Researcher: How does a small helical protein hold on to a surface where nonpolar patches lie among charged side chains and exposed backbone? That is the problem at this site on CutA, the divalent-cation tolerance protein from Pseudomonadota.

The target sequence is MTASIIYVTVGDQKEAHLIASTIVEERLVSSVNIVDSVRSYYWWSSDVQQREEFLLIAKTRTTGVDAAIERIRAIHSYECPCIVSWPIGKGNKDYLEWIGRETEGTEMG

The starting minibinder, 67 residues long, is PPRLKPKSELKRRFAALIAEEAGRSIRILKLLRDFTDFRAGRDPEYRDVFLDLKALAQRAIEAAEAQ

A model of the two together, with the target as the first chain:
């Protein structure tokens, strides 16, 4: 079992809580951290813009990443949201095993 | 990019989520109501879509609480 991080930015706190609660309750991810204030800089309409956003950091088994990303994309209000992932290299083995246990049912399909 | 989904797609996807959660999680329904209420006040172009979704979420909440 390999675990991965899913990194999501959202435009407001209520959406962050909606997405986090949905994907945890559906067992798509084991847990989500929400960072309440992230300053985002990006190109939009030929100009560099900035805004306050909210960051979700979710943990799940690597084999469940694609399903979690698709669910987040479906809920996310943005047409092209920032949703990316990367594998966890090393970590506390008991915690990594816990991630797998809490998301095991999502592979029964 | 911070562009919202088209109105019809937003309505379809959030209505589907409300329907899925109606038999499963009153907590998610309340988050959906709160989110749609907030966005109706923030995004004037999308106000009617979000108010329709808020009303739908509120009806699902009331049905779940009556059980």
């Amino acid at each position: 079992m390999t675990a991965s991080i899913i990194y999501v930015t959202v435009g407001d706190q209520k959406e962050a809580h909606l997405i986090a609660s949905t994907i945890v309750e559906e067992r798509l991810v084991s847990s989500v951290n929400i960072v309440d204030s992230v300053r985002s800089y990006y190109w939009w309409s030929s100009d560099v813009q900035q805004r306050e956003e909210f960051l979700l950091i979710a943990k799940t088994r690597t084999t469940g990443v694609d399903a979690a990303i698709e669910r987040i994309r479906a809920i996310h209000s943005y047409e092209c949201p920032c949703i990316v992932s990367w594998p966890i290299g090393k970590g506390n083995k008991d915690y990594l095993e816990w991630i797998g246990r809490e998301t095991e049912g999502t592979e029964m399909g | 990019p911070p562009r919202l989904k088209p109105k019809s797609e937003l309505k379809r996807r959030f209505a589907a989520l409300i329907a899925e959660e109606a038999g499963r999680s009153i907590r998610i329904l309340k988050l959906l109501r709160d989110f749609t209420d907030f966005r109706a006040g923030r995004d004037p172009e999308y106000r009617d879509v979000f108010l329709d979704l808020k009303a739908l979420a509120q009806r699902a909440i009331e049905a779940a609480e009556a059980q």

Modeller: Every structure and binding outcome here comes from computation, not measurement. The binder's N-terminal loop runs along the target's loop around S77 and Y78. Its first helix lies against target A74 and I75, and its second crosses the target helix bearing K14, E15 and L18.

Researcher: What does R to E at position 3, in the binder's N-terminal loop, do?

Modeller: Predicted binding is much weaker. R3 rests against target W44 and makes a backbone hydrogen bond with target E79, whereas the variant has no reliable docked position. Glutamate could make the same backbone bond, but its charge may be repelled by E79. The starting design remains the current lead.

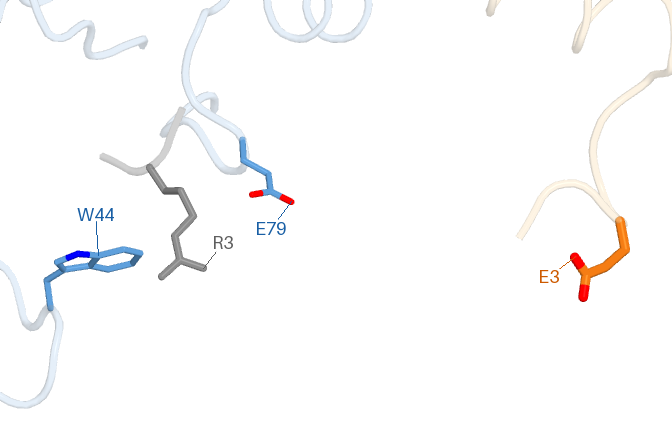
R to E at position 3, overlaid on the earlier design's pose near target W44 and E79, with the old side chain gray, the new one orange and target residues blue. In every panel, a dashed line is a polar contact in that particular model; a bond that most other predictions lack is treated as absent in the text.

Researcher: What about L to K at position 4, I to V at 28 and L to S at 31?

Modeller: Predicted affinity falls sharply, and the binder cannot be placed with confidence. In the current lead, L4 lies against target S77 and Y78, I28 against S21 and E25, and L31 against H17 and L18. Each replacement is smaller or more polar, so lost nonpolar packing is plausible, though no single mutation can be blamed.

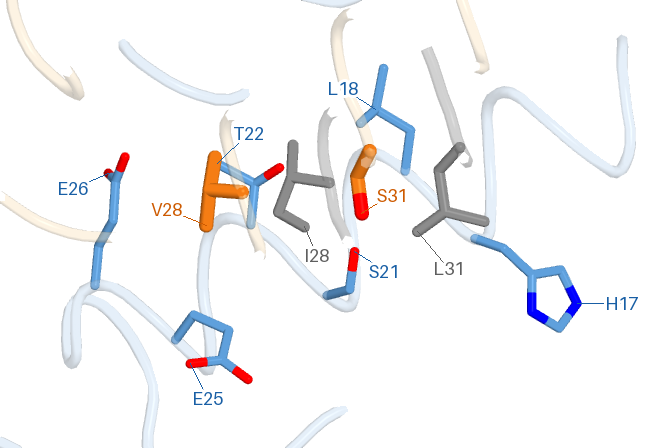
I to V at position 28 and L to S at 31, with target H17, L18, S21, T22, E25 and E26.

Researcher: And P to A at position 6, in the same N-terminal loop?

Modeller: That is expected to hurt. P6 only grazes target E79, and alanine has no consistent contact, but binder L4 also loses its packing against target Y78. Proline's ring restricts the backbone, so it may hold its neighbours in position.

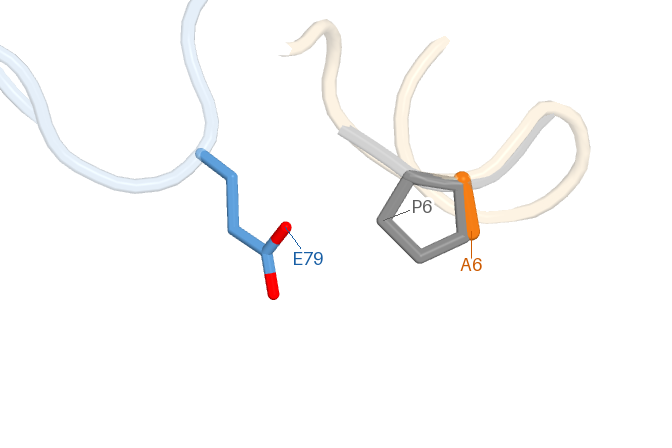
P to A at position 6, with target E79.

Researcher: How does R to F at position 13, in the first helix, fare?

Modeller: Predicted binding is stronger, making this the current lead. R13 lies against target A74, with its positive charge near target R73. Phenylalanine only brushes A74, so relief of repulsion seems likelier than added packing. Binder K5 also shifts, exchanging a hydrogen bond to the backbone of target Y78 for one to A74 and settling against S77.

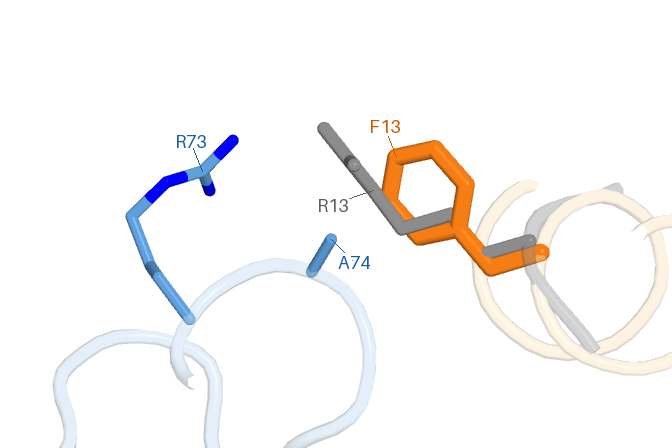
R to F at position 13, with target R73 and A74.

Researcher: Further along that helix, what about E to Y at position 21?

Modeller: Predicted affinity is essentially unchanged, so the mutation is not kept. E21 sits near the like charges of target E25 and E26, while tyrosine packs against both and hydrogen bonds to E26. That looks favorable, but binder P1 and P2 lose contacts with target C80 and R51, which might offset it.

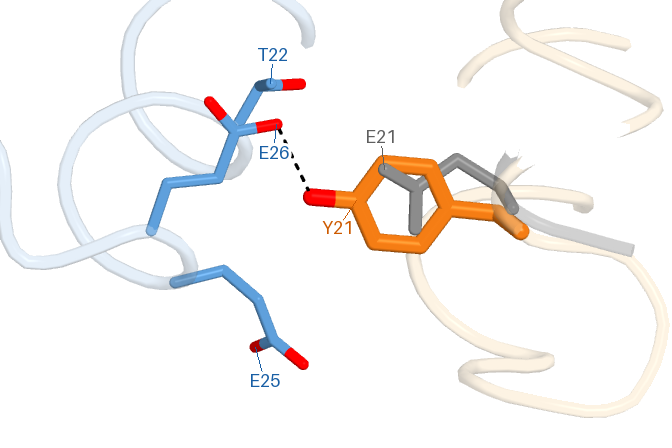
E to Y at position 21, with target T22, E25 and E26.

Researcher: What happens with F to N at position 38, in the second helix?

Modeller: Predicted binding is weaker. F38 lies against target D12 and K14. Asparagine still touches K14 and hydrogen bonds to D12, but binder R39 loses its salt bridge to target E15. A small amide probably cannot replace a broad ring against lysine's hydrocarbon stem.

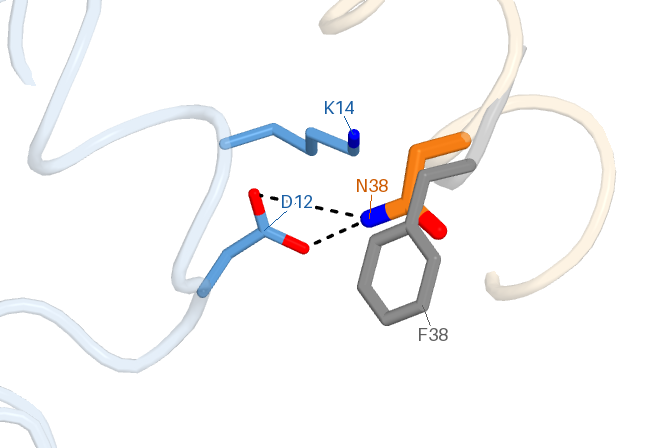
F to N at position 38, with target D12 and K14.

Researcher: Suppose we combine E to Y at position 21, R to Q at 39 and D to N at 43?

Modeller: Predicted affinity is higher, and all three pass into the current lead. Y21 again hydrogen bonds to target E26. R39 has salt bridges to target D12 and E15 and a hydrogen bond to S77, while Q39 makes just a hydrogen bond to D12. Neither residue at loop position 43 holds a contact. Since Y21 alone makes no difference, the other mutations or the combination presumably matter, but the contacts do not explain the gain.

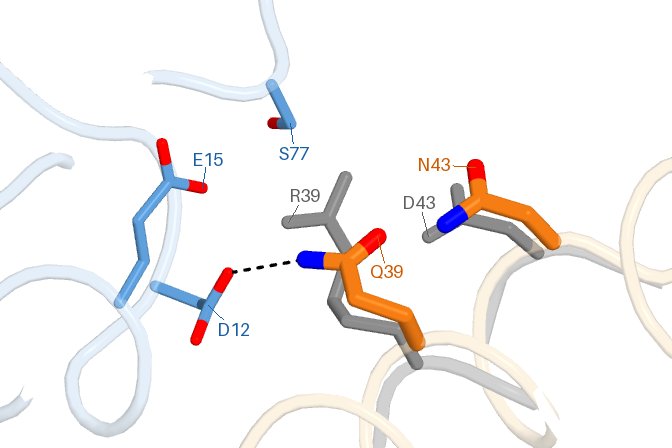
R to Q at position 39 and D to N at 43, with target D12, E15 and S77.

Researcher: What about F to Y at position 14, in the first helix?

Modeller: This is expected to help, and it joins the current lead. F14 packs against target I75, whereas tyrosine hydrogen bonds to that residue's backbone. The added hydroxyl probably satisfies an exposed backbone group while the ring preserves the side chain's shape.

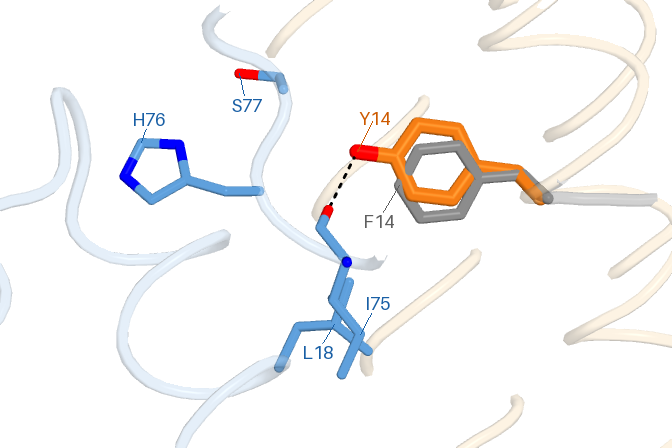
F to Y at position 14, with target L18, I75, H76 and S77.

Researcher: And K to E at position 5, in the N-terminal loop?

Modeller: Predicted binding becomes far weaker. K5 hydrogen bonds to the backbone of target R73, A74 and H76, pairs its own backbone with S77, and lies against S77 and Y78. With glutamate, no dependable pose emerges. Backbone carbonyls at a helix end welcome a positive hydrogen bond donor, which likely outweighs lysine's closeness to the charge of R73. Glutamate cannot fill that role.

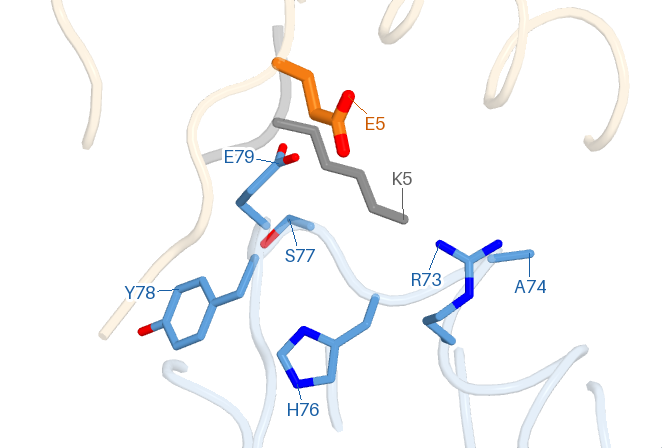
K to E at position 5, overlaid on the earlier design's pose, with target R73, A74, H76, S77, Y78 and E79.

Researcher: How about P to Q at position 2, R to H at 27 and F to L at 35?

Modeller: Together they are expected to hurt badly. Q2 gains a hydrogen bond to target R51, where proline makes only glancing contact. H27 exchanges arginine's salt bridge to target E25 for a hydrogen bond to S21. L35 keeps phenylalanine's contacts with target K14 and E15 but misses L18, and binder Q39 lets go of target D12. Any of these losses could contribute.

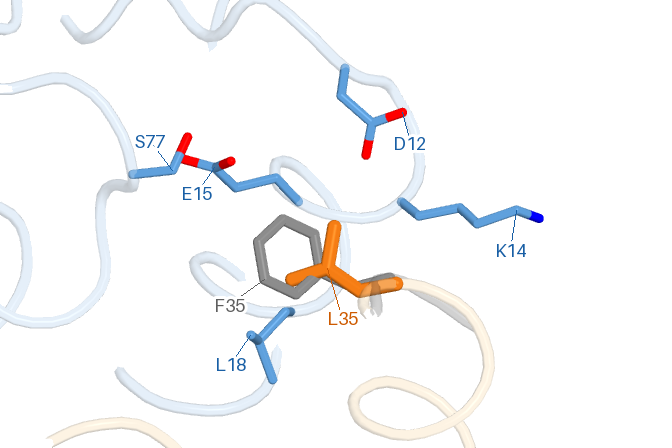
F to L at position 35, with target D12, K14, E15, L18 and S77.

Researcher: What does F to Y at position 35 do by itself?

Modeller: Predicted affinity is lower. Tyrosine keeps the packing against target K14, E15 and L18 and adds a hydrogen bond to E15, so the contacts offer no clear cause. Perhaps taking the hydroxyl out of water costs more than its bond returns. The substitution expected to help at binder position 14 does not transfer here.

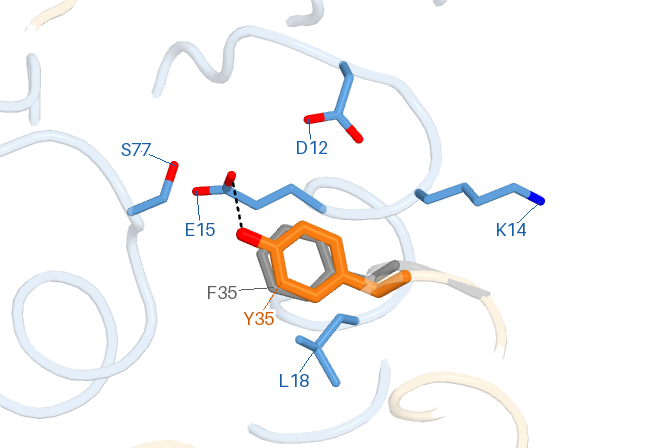
F to Y at position 35, with target D12, K14, E15, L18 and S77.

Researcher: Consider K to R at position 5, R to L at 24 and L to V at 32.

Modeller: Predicted binding is much weaker. R5 keeps most of lysine's contacts and reaches target E79, but loses the hydrogen bond to the R73 backbone. Position 24 has no lasting contact either way, and V32, like leucine, touches target L18. Arginine may fit the backbone site less well, although the other mutations could be responsible.

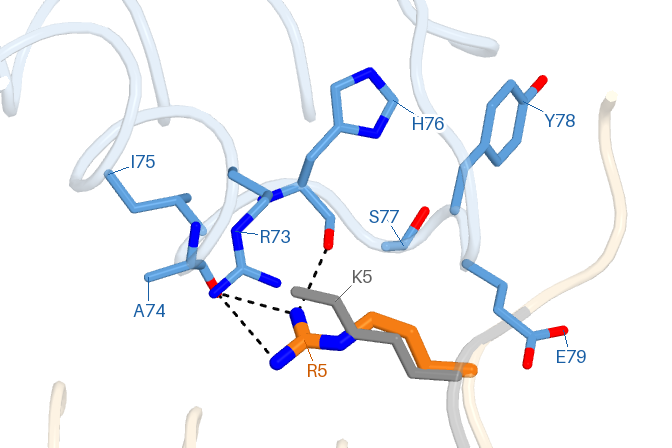
K to R at position 5, with target R73, A74, I75, H76, S77, Y78 and E79.

Researcher: What about R to E at position 42, at the end of the second helix?

Modeller: Predicted affinity stays about level, and the current lead keeps arginine. R42 hydrogen bonds to the backbone of target G11 but sits near the positive R51. Glutamate makes no regular contact, so losing the bond and the repulsion may roughly cancel.

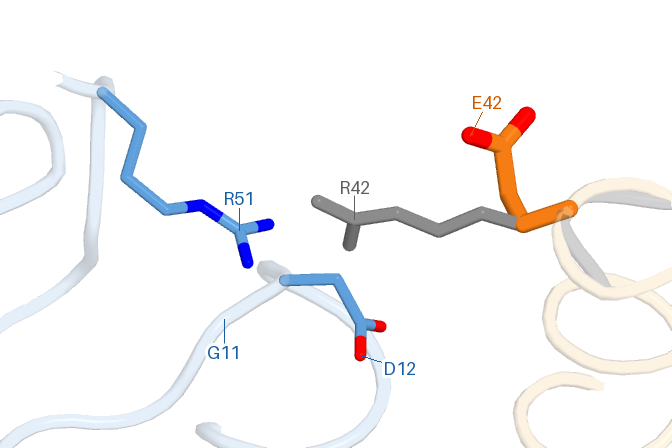
R to E at position 42, with target G11, D12 and R51.

Researcher: And S to D at position 25, F to Y at 35 and F to P at 38?

Modeller: Predicted affinity is far lower. D25, in the loop between the helices, loses serine's hydrogen bond to target E25. Y35 bonds to target E15 but leaves L18, and P38 gives up the ring's packing against D12 and K14. Proline may also distort the helix. Y35 alone is already expected to hurt, but the other mutations' shares cannot be separated.

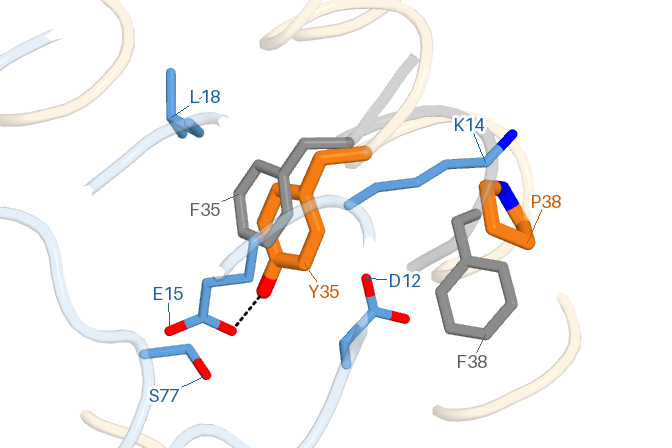
F to Y at position 35 and F to P at 38, with target D12, K14, E15, L18 and S77.

Researcher: What happens with L to Y at position 4, F to W at 13 and F to W at 35?

Modeller: Predicted binding weakens greatly. Y4 keeps target S77 but loses Y78. F13 in the current lead lies against target A74 and I75, whereas W13 bonds to the A74 backbone and spreads over I75, H76 and S77. W35 reaches target D12 and S77 but leaves L18. Binder K5 also loses its bonds to the backbone of target R73, A74 and H76, suggesting that the larger rings crowd it out.

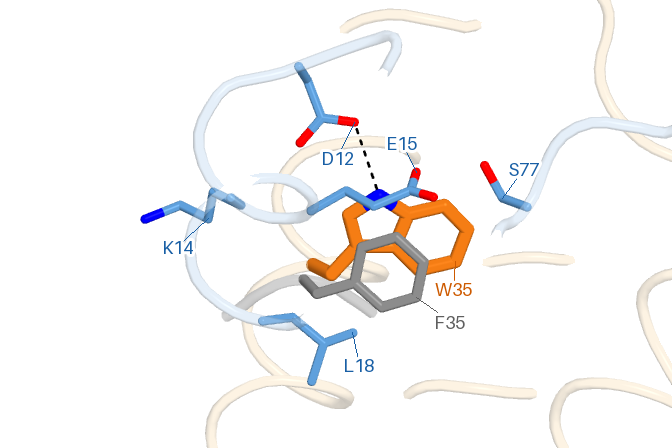
F to W at position 35, with target D12, K14, E15, L18 and S77.

Researcher: How about F to D at position 13, L to A at 32 and N to D at 43?

Modeller: This variant has much lower predicted affinity. D13 loses target I75 and scarcely reaches A74, while A32 retains only a trace of leucine's contact with target L18. Position 43 still makes no stable contact. Binder L4 and K5 also come away from target Y78. Reduced nonpolar coverage is a reasonable explanation for the set as a whole.

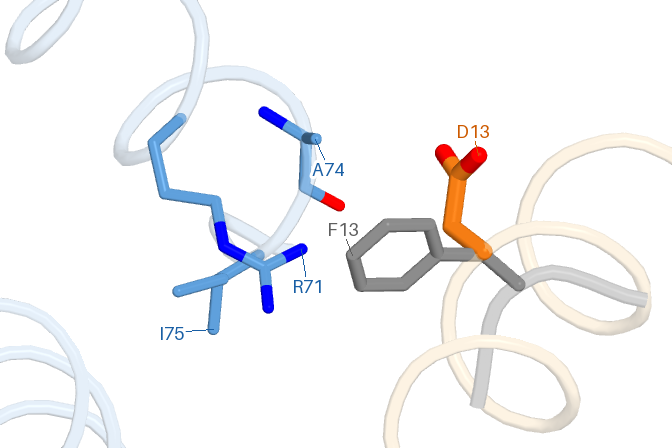
F to D at position 13, with target R71, A74 and I75.

Researcher: What does Y to L at position 21 do?

Modeller: Predicted binding is about the same, so tyrosine stays. Leucine gives up the hydrogen bond to target E26 and makes no persistent contact. As with the earlier glutamate comparison, this position appears to contribute little.

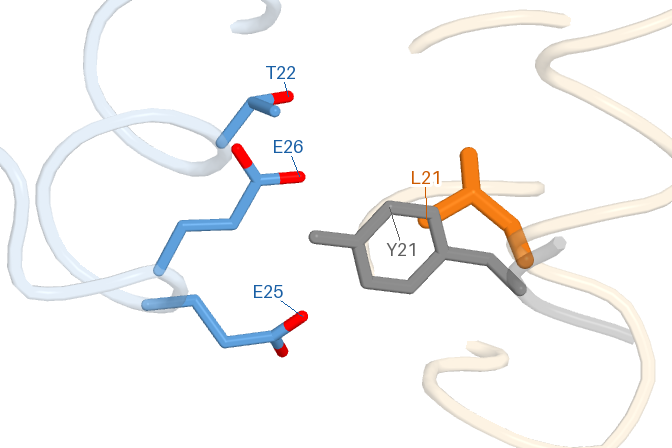
Y to L at position 21, with target T22, E25 and E26.

Researcher: Which design comes out best overall?

Modeller: The current lead, with a confidently modelled interface and far stronger predicted binding than the start. It carries R to F at position 13, F to Y at 14, E to Y at 21, R to Q at 39 and D to N at 43.

Its sequence is PPRLKPKSELKRFYAALIAEYAGRSIRILKLLRDFTDFQAGRNPEYRDVFLDLKALAQRAIEAAEAQ

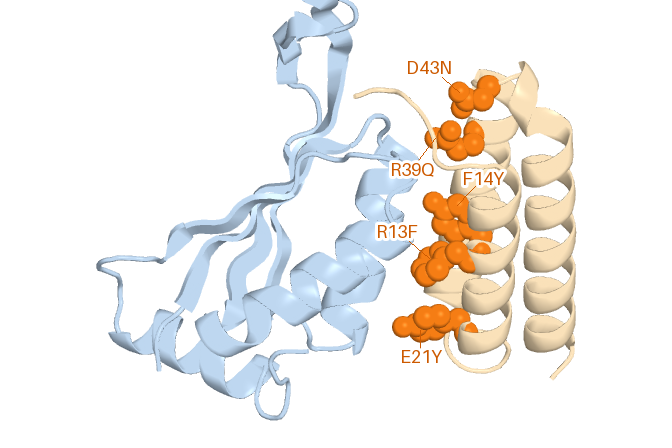
The whole final complex, with the target pale blue, the binder pale orange and side chains that differ from the start as orange spheres.

Researcher: So what does this target want from a binder?

Modeller: The predictions favor an N-terminal loop fitted closely to target S77 through E79, with arginine at binder position 3, lysine at 5 donating hydrogen bonds to target backbone, and proline at 6. In the first helix, they favor phenylalanine at 13 beside target A74 and I75, and tyrosine at 14 bonding to the I75 backbone.

In the second helix, they favor phenylalanines at 35 and 38 over the target patch around K14. Combined variants suggest, less firmly, keeping large aliphatic side chains at binder positions 4, 28, 31 and 32, and using glutamine at 39. Positions 21 and 42 appear tolerant.

The predictions argue against glutamate at binder positions 3 and 5, arginine at 13, and exchanging the phenylalanine at 35 or 38 for a more polar side chain, even one that adds a hydrogen bond.